This site asks a binder to satisfy two kinds of chemistry at once. Its surface mixes greasy aromatic rings with a dense scatter of positive charge, and only a few acidic groups break up the pattern. A helix laid across it has to bury nonpolar surface against the rings, place acids near the arginines and lysines, and avoid stranding a charge beside its like.

The target was a TIGR03667 family PPOX class F420-dependent oxidoreductase from Catenulisporales. The binder was a 68-residue minibinder. Structures and outcomes alike were computed: each substitution's effect was inferred from how a structure prediction model rated the interface, and nothing was measured.

Target sequence: MSDSSHVLPDPTTDFGAATRRRLREEEIIWLVTVNSAGVPQPNPVWFLWEPDENDEWGDGSFLIFHKDNAARLRSMRERPTVALHFDGGVHDLEVMVFTGDVEFLAADHPGAGDVPDFEAKYRARAEKYFKTTVGEAMAPYSVATRIRPAKARGF

Starting design: SKKEKIRKLKKKIRELKAQLKRLFAELEENEKSGGSSAKTEKLKAQIRDLKREIKFYIVALMDAQDSR

Modelled complex:
Amino acid sequence: MSDSSHVLPDPTTDFGAATRRRLREEEIIWLVTVNSAGVPQPNPVWFLWEPDENDEWGDGSFLIFHKDNAARLRSMRERPTVALHFDGGVHDLEVMVFTGDVEFLAADHPGAGDVPDFEAKYRARAEKYFKTTVGEAMAPYSVATRIRPAKARGF
Amino acid sequence: SKKEKIRKLKKKIRELKAQLKRLFAELEENEKSGGSSAKTEKLKAQIRDLKREIKFYIVALMDAQDSR
């Protein structure tokens, strides 16, 4: 029985395949939060897409770390529904937007440099551009969050 | 300080954007003069890498601006 509760688009379509490729390969995503005045606030962030274990459809969640003094923390605690989107992609023609609720992870969650897949994802960039390790680059980013998309849209 | 960090990041981004502009000009000149496909691909790779570096610095800048 096909379960219509899947969030990501059908993997056999061009859009579904592109969505999964960009979730794996993109290094920067835009996070849109809503502040206390009701104003959307976009911020580019590092992220790790974490597919659910043994889910062949490939649904999953975003792991994102924030500075402990980031203004968006209050926004996400009070208004946890957020949007995430990539830039335009291939020839500025790919559109991919996700919405979901922020979950704040435990205060003792491993830092970005101590999550093996996150560290591996950004190791080369931290070294080449910032001349440092992922752990050092992300040391101020002590607040771990997970965002499980409820919807995905685009083309 | 926060203000000094932002100023340094903005300066770095401006320098990288100027470098990117020069690479685009070099690519255009190479294509107009019938330059080798190997040089074209090397310039394109340099442009892609520099764009990526700029994006990473923009992330750092916006985080500094968004901190209170």

On the target, the rings were W46, Y122, Y129, F130 and Y141, and the positive charges were K67, R72, R74, R125 and K128. The acids were E27 and D87, with I28, P44 and V45 adding a nonpolar patch. The binder met this surface mainly through its second helix, which held residues 49 to 66. The starting design was the first working design.

### Mutant 1: F56L, R68H

F56 sat mid-helix on the binder, its ring against the target's E27, I28, W46, Y122, R125, Y129 and F130. R68, in the C-terminal loop, hydrogen-bonded backbone to backbone with the target's N69.

Applied to the working design, F56L with R68H was predicted to disfavor binding strongly. The model did not settle on a reliable placement, so no new contacts could be read. Leucine is nonpolar but smaller than phenylalanine and has no ring, which may have left the aromatic pocket underfilled. The pair did not show which substitution did the harm. The working design stayed as it was.

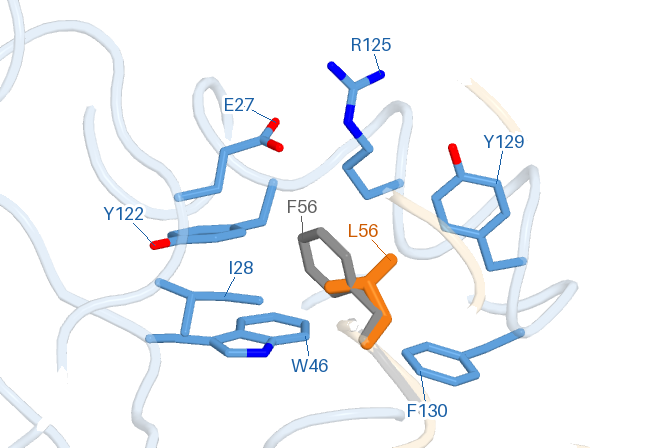
Close-up of F56L laid onto the earlier design's pose, with the old side chain in gray, the new one in orange and the target's E27, I28, W46, Y122, R125, Y129 and F130 in blue. Only one of the repeated predictions is pictured each time, with dashes for its possible hydrogen bonds; only those that persist from model to model count as bonds in the text.

### Mutant 2: M62L, A64G

M62, near the end of the binder's second helix, rested against the target's W30 and P44. A64, two residues on, made only marginal contact with the target's K67.

The thing to know about M62L with A64G is that it was predicted to weaken the interaction with the target by a large margin. Again there was no dependable pose to inspect. The old contacts did not explain so large a loss, since leucine is also nonpolar and A64 had little to lose. Glycine can loosen a helix, which may have contributed. The working design was kept.

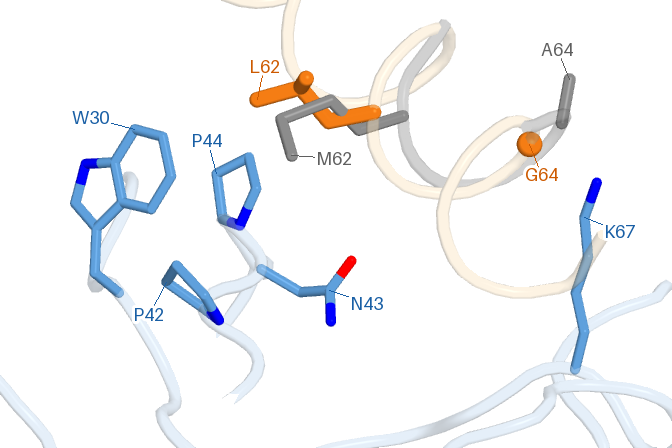
Close-up of M62L and A64G laid onto the earlier design's pose, with the target's W30, P42, N43, P44 and K67.

### Mutant 3: E53I, F56M

E53 lay along the binder's second helix against the target's Y129. F56 still filled the pocket lined by W46, Y122, Y129 and F130.

The model said E53I with F56M would weaken the interface with the target, and severely. The binding pose was too uncertain to give contacts. Methionine is long and greasy but not aromatic, so it may have been a poor stand-in for the ring at 56. E53I changed at the same time, replacing a charge with a branched nonpolar side chain, so the blame could not be assigned. The substitutions were not carried forward.

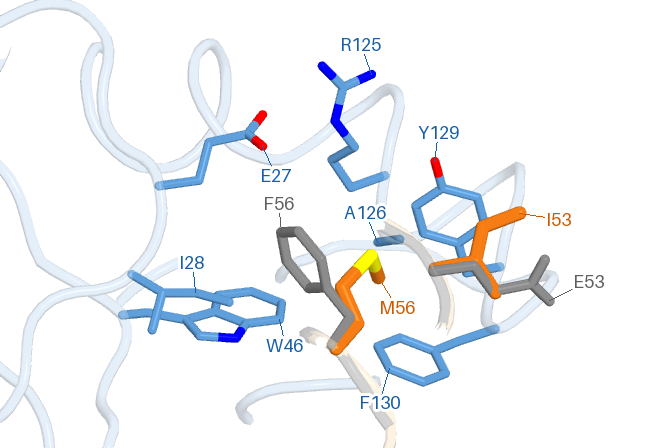
Close-up of F56M and E53I laid onto the earlier design's pose, with the target's E27, I28, W46, R125, A126, Y129 and F130.

### Mutant 4: F56L, R68M

This mutant paired F56L with a different partner at 68. F56 had its broad set of ring and side-chain contacts, and R68 had its backbone hydrogen bond to the target's N69.

The log entry for F56L with R68M against the working design read: much worse, as predicted. The interface could not be modelled with confidence. F56L had now appeared in two poor pairs with different residues at 68, which made the loss of the ring the likelier cause without proving it. The working design was unchanged.

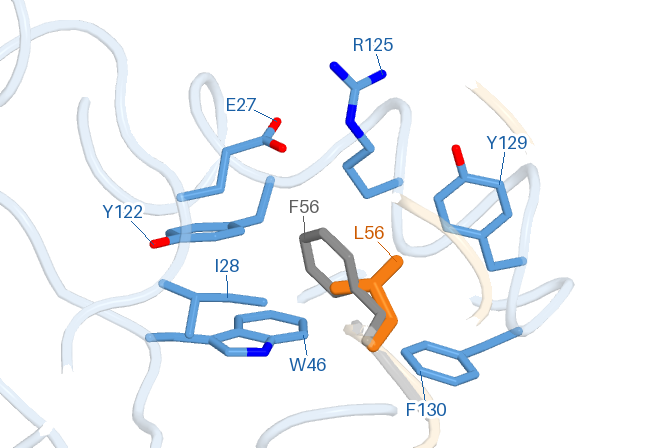
Close-up of F56L laid onto the earlier design's pose, with the target's E27, I28, W46, Y122, R125, Y129 and F130.

### Mutant 5: E53Y, Y57F

E53 lay against the target's Y129. Y57, one helical turn further along the binder, placed its ring on the target's F130, and its side chain hydrogen-bonded to the backbone of Y129.

Applied to the working design, E53Y with Y57F was predicted to disfavor binding strongly. No trustworthy set of new contacts emerged. Y57F kept a ring but gave up the hydroxyl, while E53Y put a bulky ring where an acid had been. That added bulk may have been hard to fit, though the pair left the cause open. The working design stood.

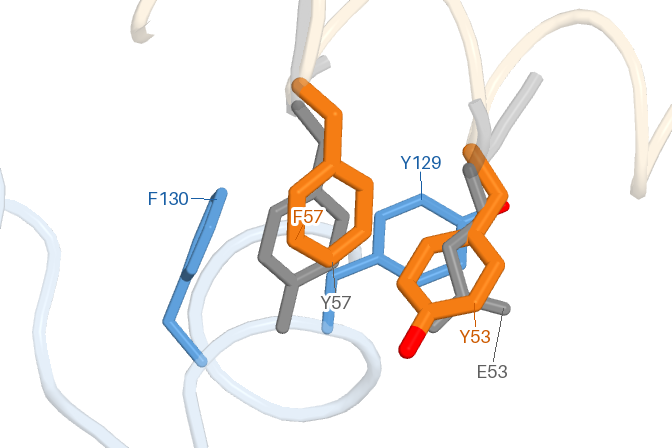
Close-up of Y57F and E53Y, with the target's Y129 and F130.

### Mutant 6: R52L, I58Q

R52, on the binder's second helix, formed a salt bridge with the target's E27 but also sat close to the like-charged R125. It lay against R125 and Y129 as well. I58 had no lasting contact with the target.

The thing to know about R52L with I58Q is that it was predicted to strengthen the interaction with the target. L52 kept its contact with R125 and Y129 but lost the salt bridge, Q58 made a faint contact with P44, and M62 lost its contact with W30. Relief from the repulsion beside R125 may have outweighed the lost salt bridge, but the two substitutions were not separated. Both were carried into the working design.

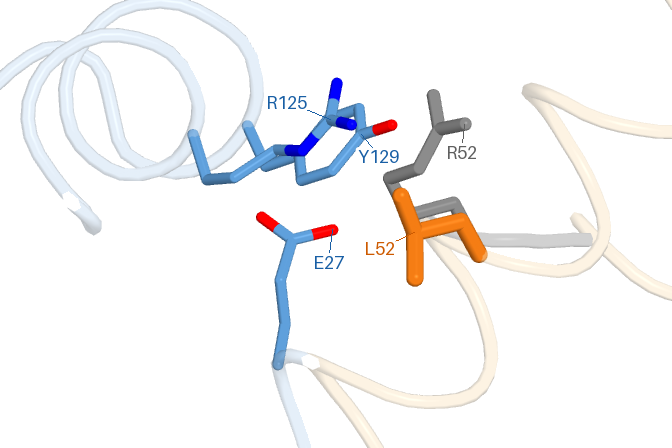
Close-up of R52L, with the target's E27, R125 and Y129.

### Mutant 7: Y57Q, V59F

Y57 still combined ring contact on the target's F130 with a side-chain hydrogen bond to the backbone of Y129. V59 sat against the target's I28, P44 and W46.

The model said Y57Q with V59F would weaken the interface with the target by a large margin. The modelled placement was not firm enough to describe. Glutamine can hydrogen-bond but brings no ring to F130, and phenylalanine is much larger than valine. Either change could have been costly, and the pair did not separate them. Neither was kept.

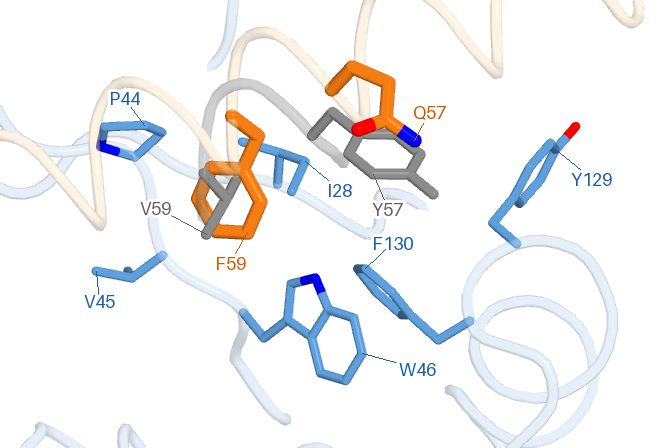
Close-up of V59F and Y57Q, with the target's I28, P44, V45, W46, Y129 and F130.

### Mutant 8: D49Y

D49, at the start of the contacting stretch of the binder's second helix, formed a salt bridge with the target's K128. It also hydrogen-bonded to Y129, through its backbone as well as its side chain, and lay against that ring.

In the log, D49Y against the working design was predicted to be much worse. The model lost its grip on the complex, so the fate of each contact was unknown. Here the substitution stood alone, and the loss belonged to it. Tyrosine has no negative charge to pair with K128, which probably accounted for at least part of the drop. D49 was retained.

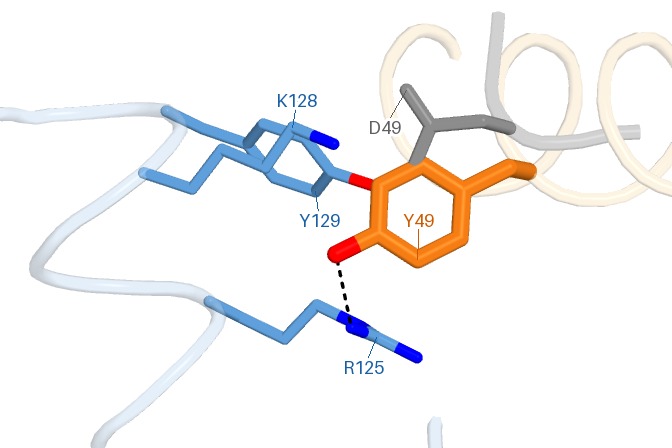
Close-up of D49Y, with the target's R125, K128 and Y129.

### Mutant 9: F56V, Q58S

F56 still reached from the target's E27 and I28 across to Y129 and F130. Q58, brought in with R52L, only grazed P44.

Applied to the working design, F56V with Q58S was predicted to disfavor binding strongly. There was no secure pose from which to list contacts. Valine is smaller still than leucine and also lacks a ring, so a poorly filled pocket was again the likely problem. Q58 had little contact to lose, but its share was not tested separately. The working design was left alone.

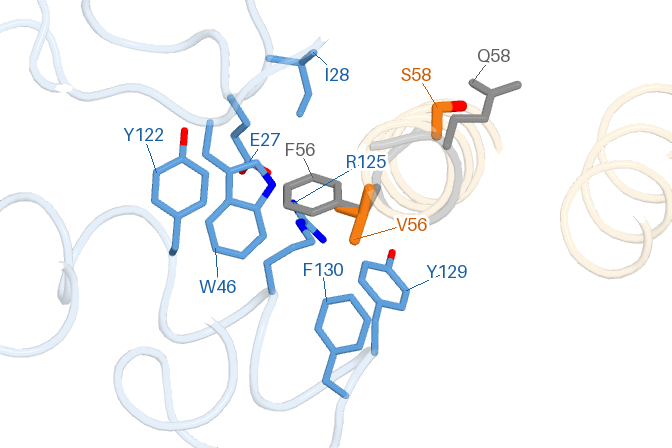
Close-up of F56V and Q58S, with the target's E27, I28, W46, Y122, R125, Y129 and F130.

### Mutant 10: K5W, L52V

K5, on the binder's first helix, stood near the like-charged K67 of the target. L52 lay against the target's R125 and Y129.

The thing to know about K5W with L52V is that it was predicted to leave the interaction with the target about as it was. W5 found no lasting contact, and V52 kept those of L52. Valine and leucine are both uncharged and nonpolar, which may be why they served alike. With no gain, the working design kept K5 and L52.

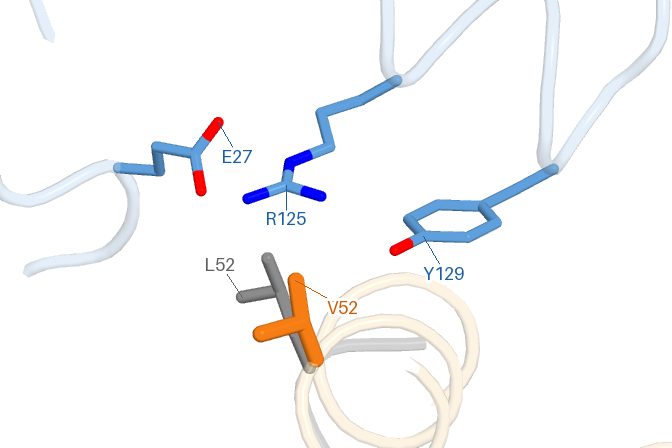
Close-up of L52V, with the target's E27, R125 and Y129.

### Mutant 11: M62G

M62, in the working design, rested against the target's N43 and P44.

The model said M62G would strengthen the interface with the target. G62 has no side chain and made no lasting contact, so the gain came despite lost surface. The contacts did not explain it; perhaps the long methionine had been a poor fit there. Because M62G was made alone, the predicted improvement was its own. G62 entered the working design.

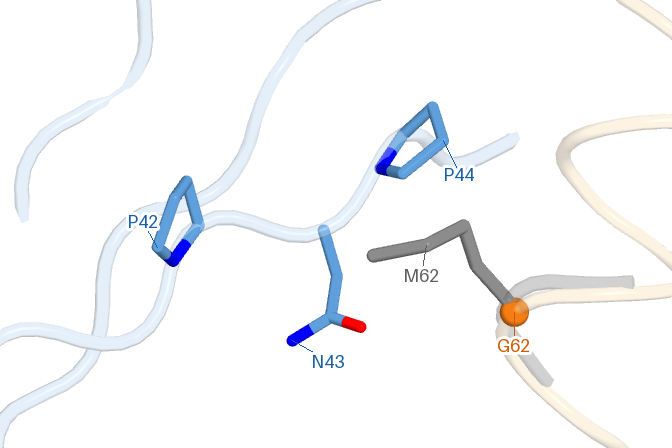
Close-up of M62G, with the target's P42, N43 and P44.

### Mutant 12: F56Y, S67A

F56 held its place among the target's E27, I28, W46, Y122, R125, Y129 and F130. S67, in the binder's C-terminal loop, lightly touched N69 and A71.

The log entry for F56Y with S67A against the working design read: better, as predicted. Y56 kept every contact of the phenylalanine and added a hydrogen bond to the target's E27. A67 touched only N69. Elsewhere, L52 gained contact with E27, and D66 gained a side-chain hydrogen bond to the backbone of A71. A ring that also offers a hydroxyl seemed to suit a pocket edged by an acid, though S67A shared the credit. Both were carried forward.

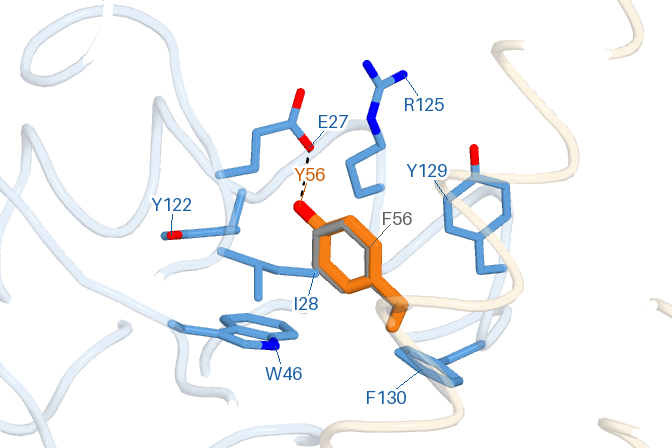
Close-up of F56Y, with the target's E27, I28, W46, Y122, R125, Y129 and F130.

### Mutant 13: D63M

D63, late in the binder's second helix, formed a salt bridge with the target's R72, hydrogen-bonded to Y141, and lay against K67 and Y141.

Applied to the working design, D63M was predicted to disfavor binding strongly. The binder settled in a different pose, with M63 against F130 instead. Methionine carries no charge to pair with R72, and losing that anchor may have let the binder shift. This was a lone substitution, so the loss was its own. D63 stayed.

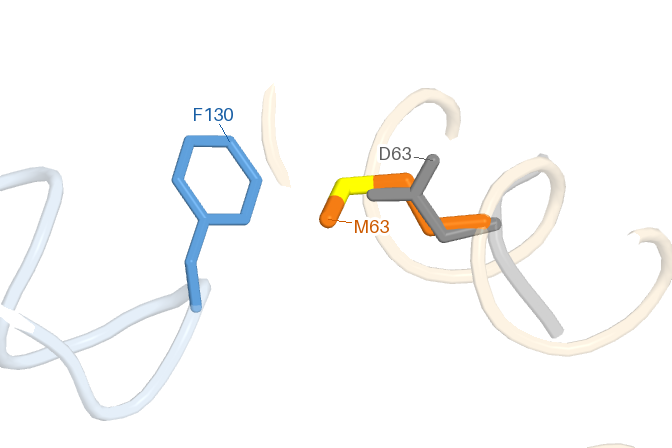
Close-up of D63M, with the old binder laid onto the new pose and the target's F130.

### Mutant 14: E53L, Y57K

E53 lay against the target's Y129. Y57 held F130 with its ring and the backbone of Y129 with its side-chain hydrogen bond.

The thing to know about E53L with Y57K is that it was predicted to weaken the interaction with the target greatly. L53 still lay against Y129, but K57 made no lasting contact. Y56 also lost Y122, and V59 lost V45. Swapping a ring for a charged, flexible chain beside F130 was the likelier fault, though E53L could not be cleared. The working design was kept.

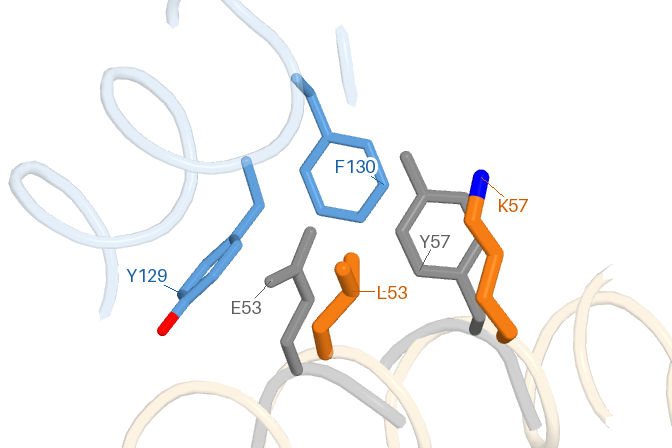
Close-up of E53L and Y57K, with the target's Y129 and F130.

### Mutant 15: E53Q, Y57F

The same two positions changed again, from the same starting contacts: E53 against the target's Y129, and Y57 on F130 with its hydrogen bond to the backbone of Y129.

The model said E53Q with Y57F would leave the interface with the target essentially intact. Q53 still lay against Y129, and F57 still covered F130 without the hydrogen bond. Keeping the ring at 57 seemed to matter more than keeping its hydroxyl. With no predicted gain, the working design held.

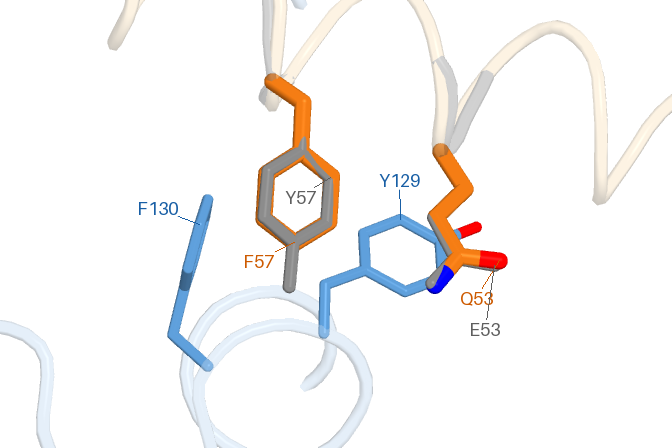
Close-up of Y57F and E53Q, with the target's Y129 and F130.

### Mutant 16: E53K, A67S

E53 again lay against the target's Y129, while A67 made slight contact with N69. A67S restored the residue of the starting design.

In the log, E53K with A67S against the working design was predicted to be equivalent. K53 still lay against Y129, and S67 still touched N69 lightly. Y57 lost its hydrogen bond to the backbone of Y129, at no visible cost. E53 had no salt bridge to give up, which may be why reversing its charge mattered so little. The working design was not changed.

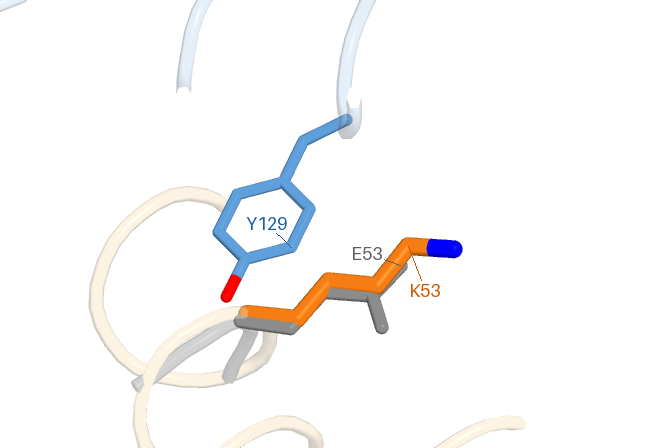
Close-up of E53K, with the target's Y129.

### The final design

The best design was the one reached at mutant 12. It carried R52L, F56Y, I58Q, M62G and S67A, and was predicted to be far better than the starting design, with a confidently modelled interface.

Final design: SKKEKIRKLKKKIRELKAQLKRLFAELEENEKSGGSSAKTEKLKAQIRDLKLEIKYYQVALGDAQDAR

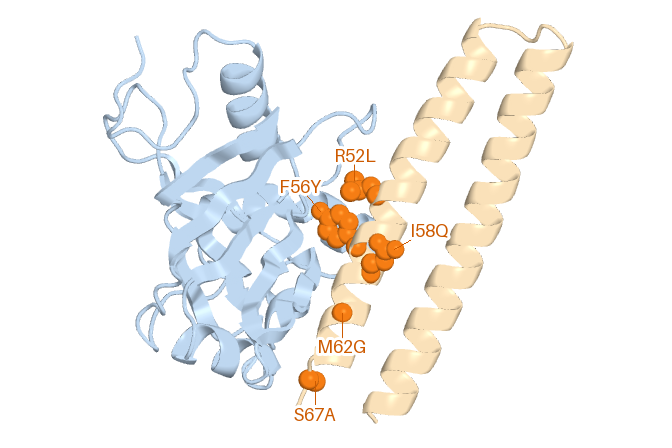
The whole final complex, with the target in pale blue, the binder in pale orange and the side chains that differ from the start as orange spheres.

### What this target wants from a binder

The predictions favored an aromatic side chain at 56, set among the target's W46, Y122, Y129 and F130. Tyrosine did best, with its added hydrogen bond to E27. Leucine, methionine and valine all appeared in mutants that fell far behind, though always with a partner.

They also favored acids at 49 and 63, facing K128 and R72. Each was replaced alone, by tyrosine and methionine respectively, and each loss was large. D66, which met R72 and A71, and K55, which paired with D87, fit the same charge logic but were never tested.

At 57, a ring against F130 looked worthwhile, and phenylalanine served about as well as tyrosine. Glutamine and lysine appeared only in poor pairs. At 52, a modest nonpolar side chain beside R125 seemed preferable to arginine, and leucine and valine were close to interchangeable.

Position 53 accepted glutamate, glutamine or lysine. Isoleucine, tyrosine and leucine there came only in failing pairs, so caution about them is reasonable but unproven. Position 62 was predicted to do better with glycine than with methionine, for reasons the contacts did not show.

What the predictions advise against is trading the ring at 56 for an aliphatic chain, removing the acids that answer the target's positive charges, and placing a positive charge beside R125.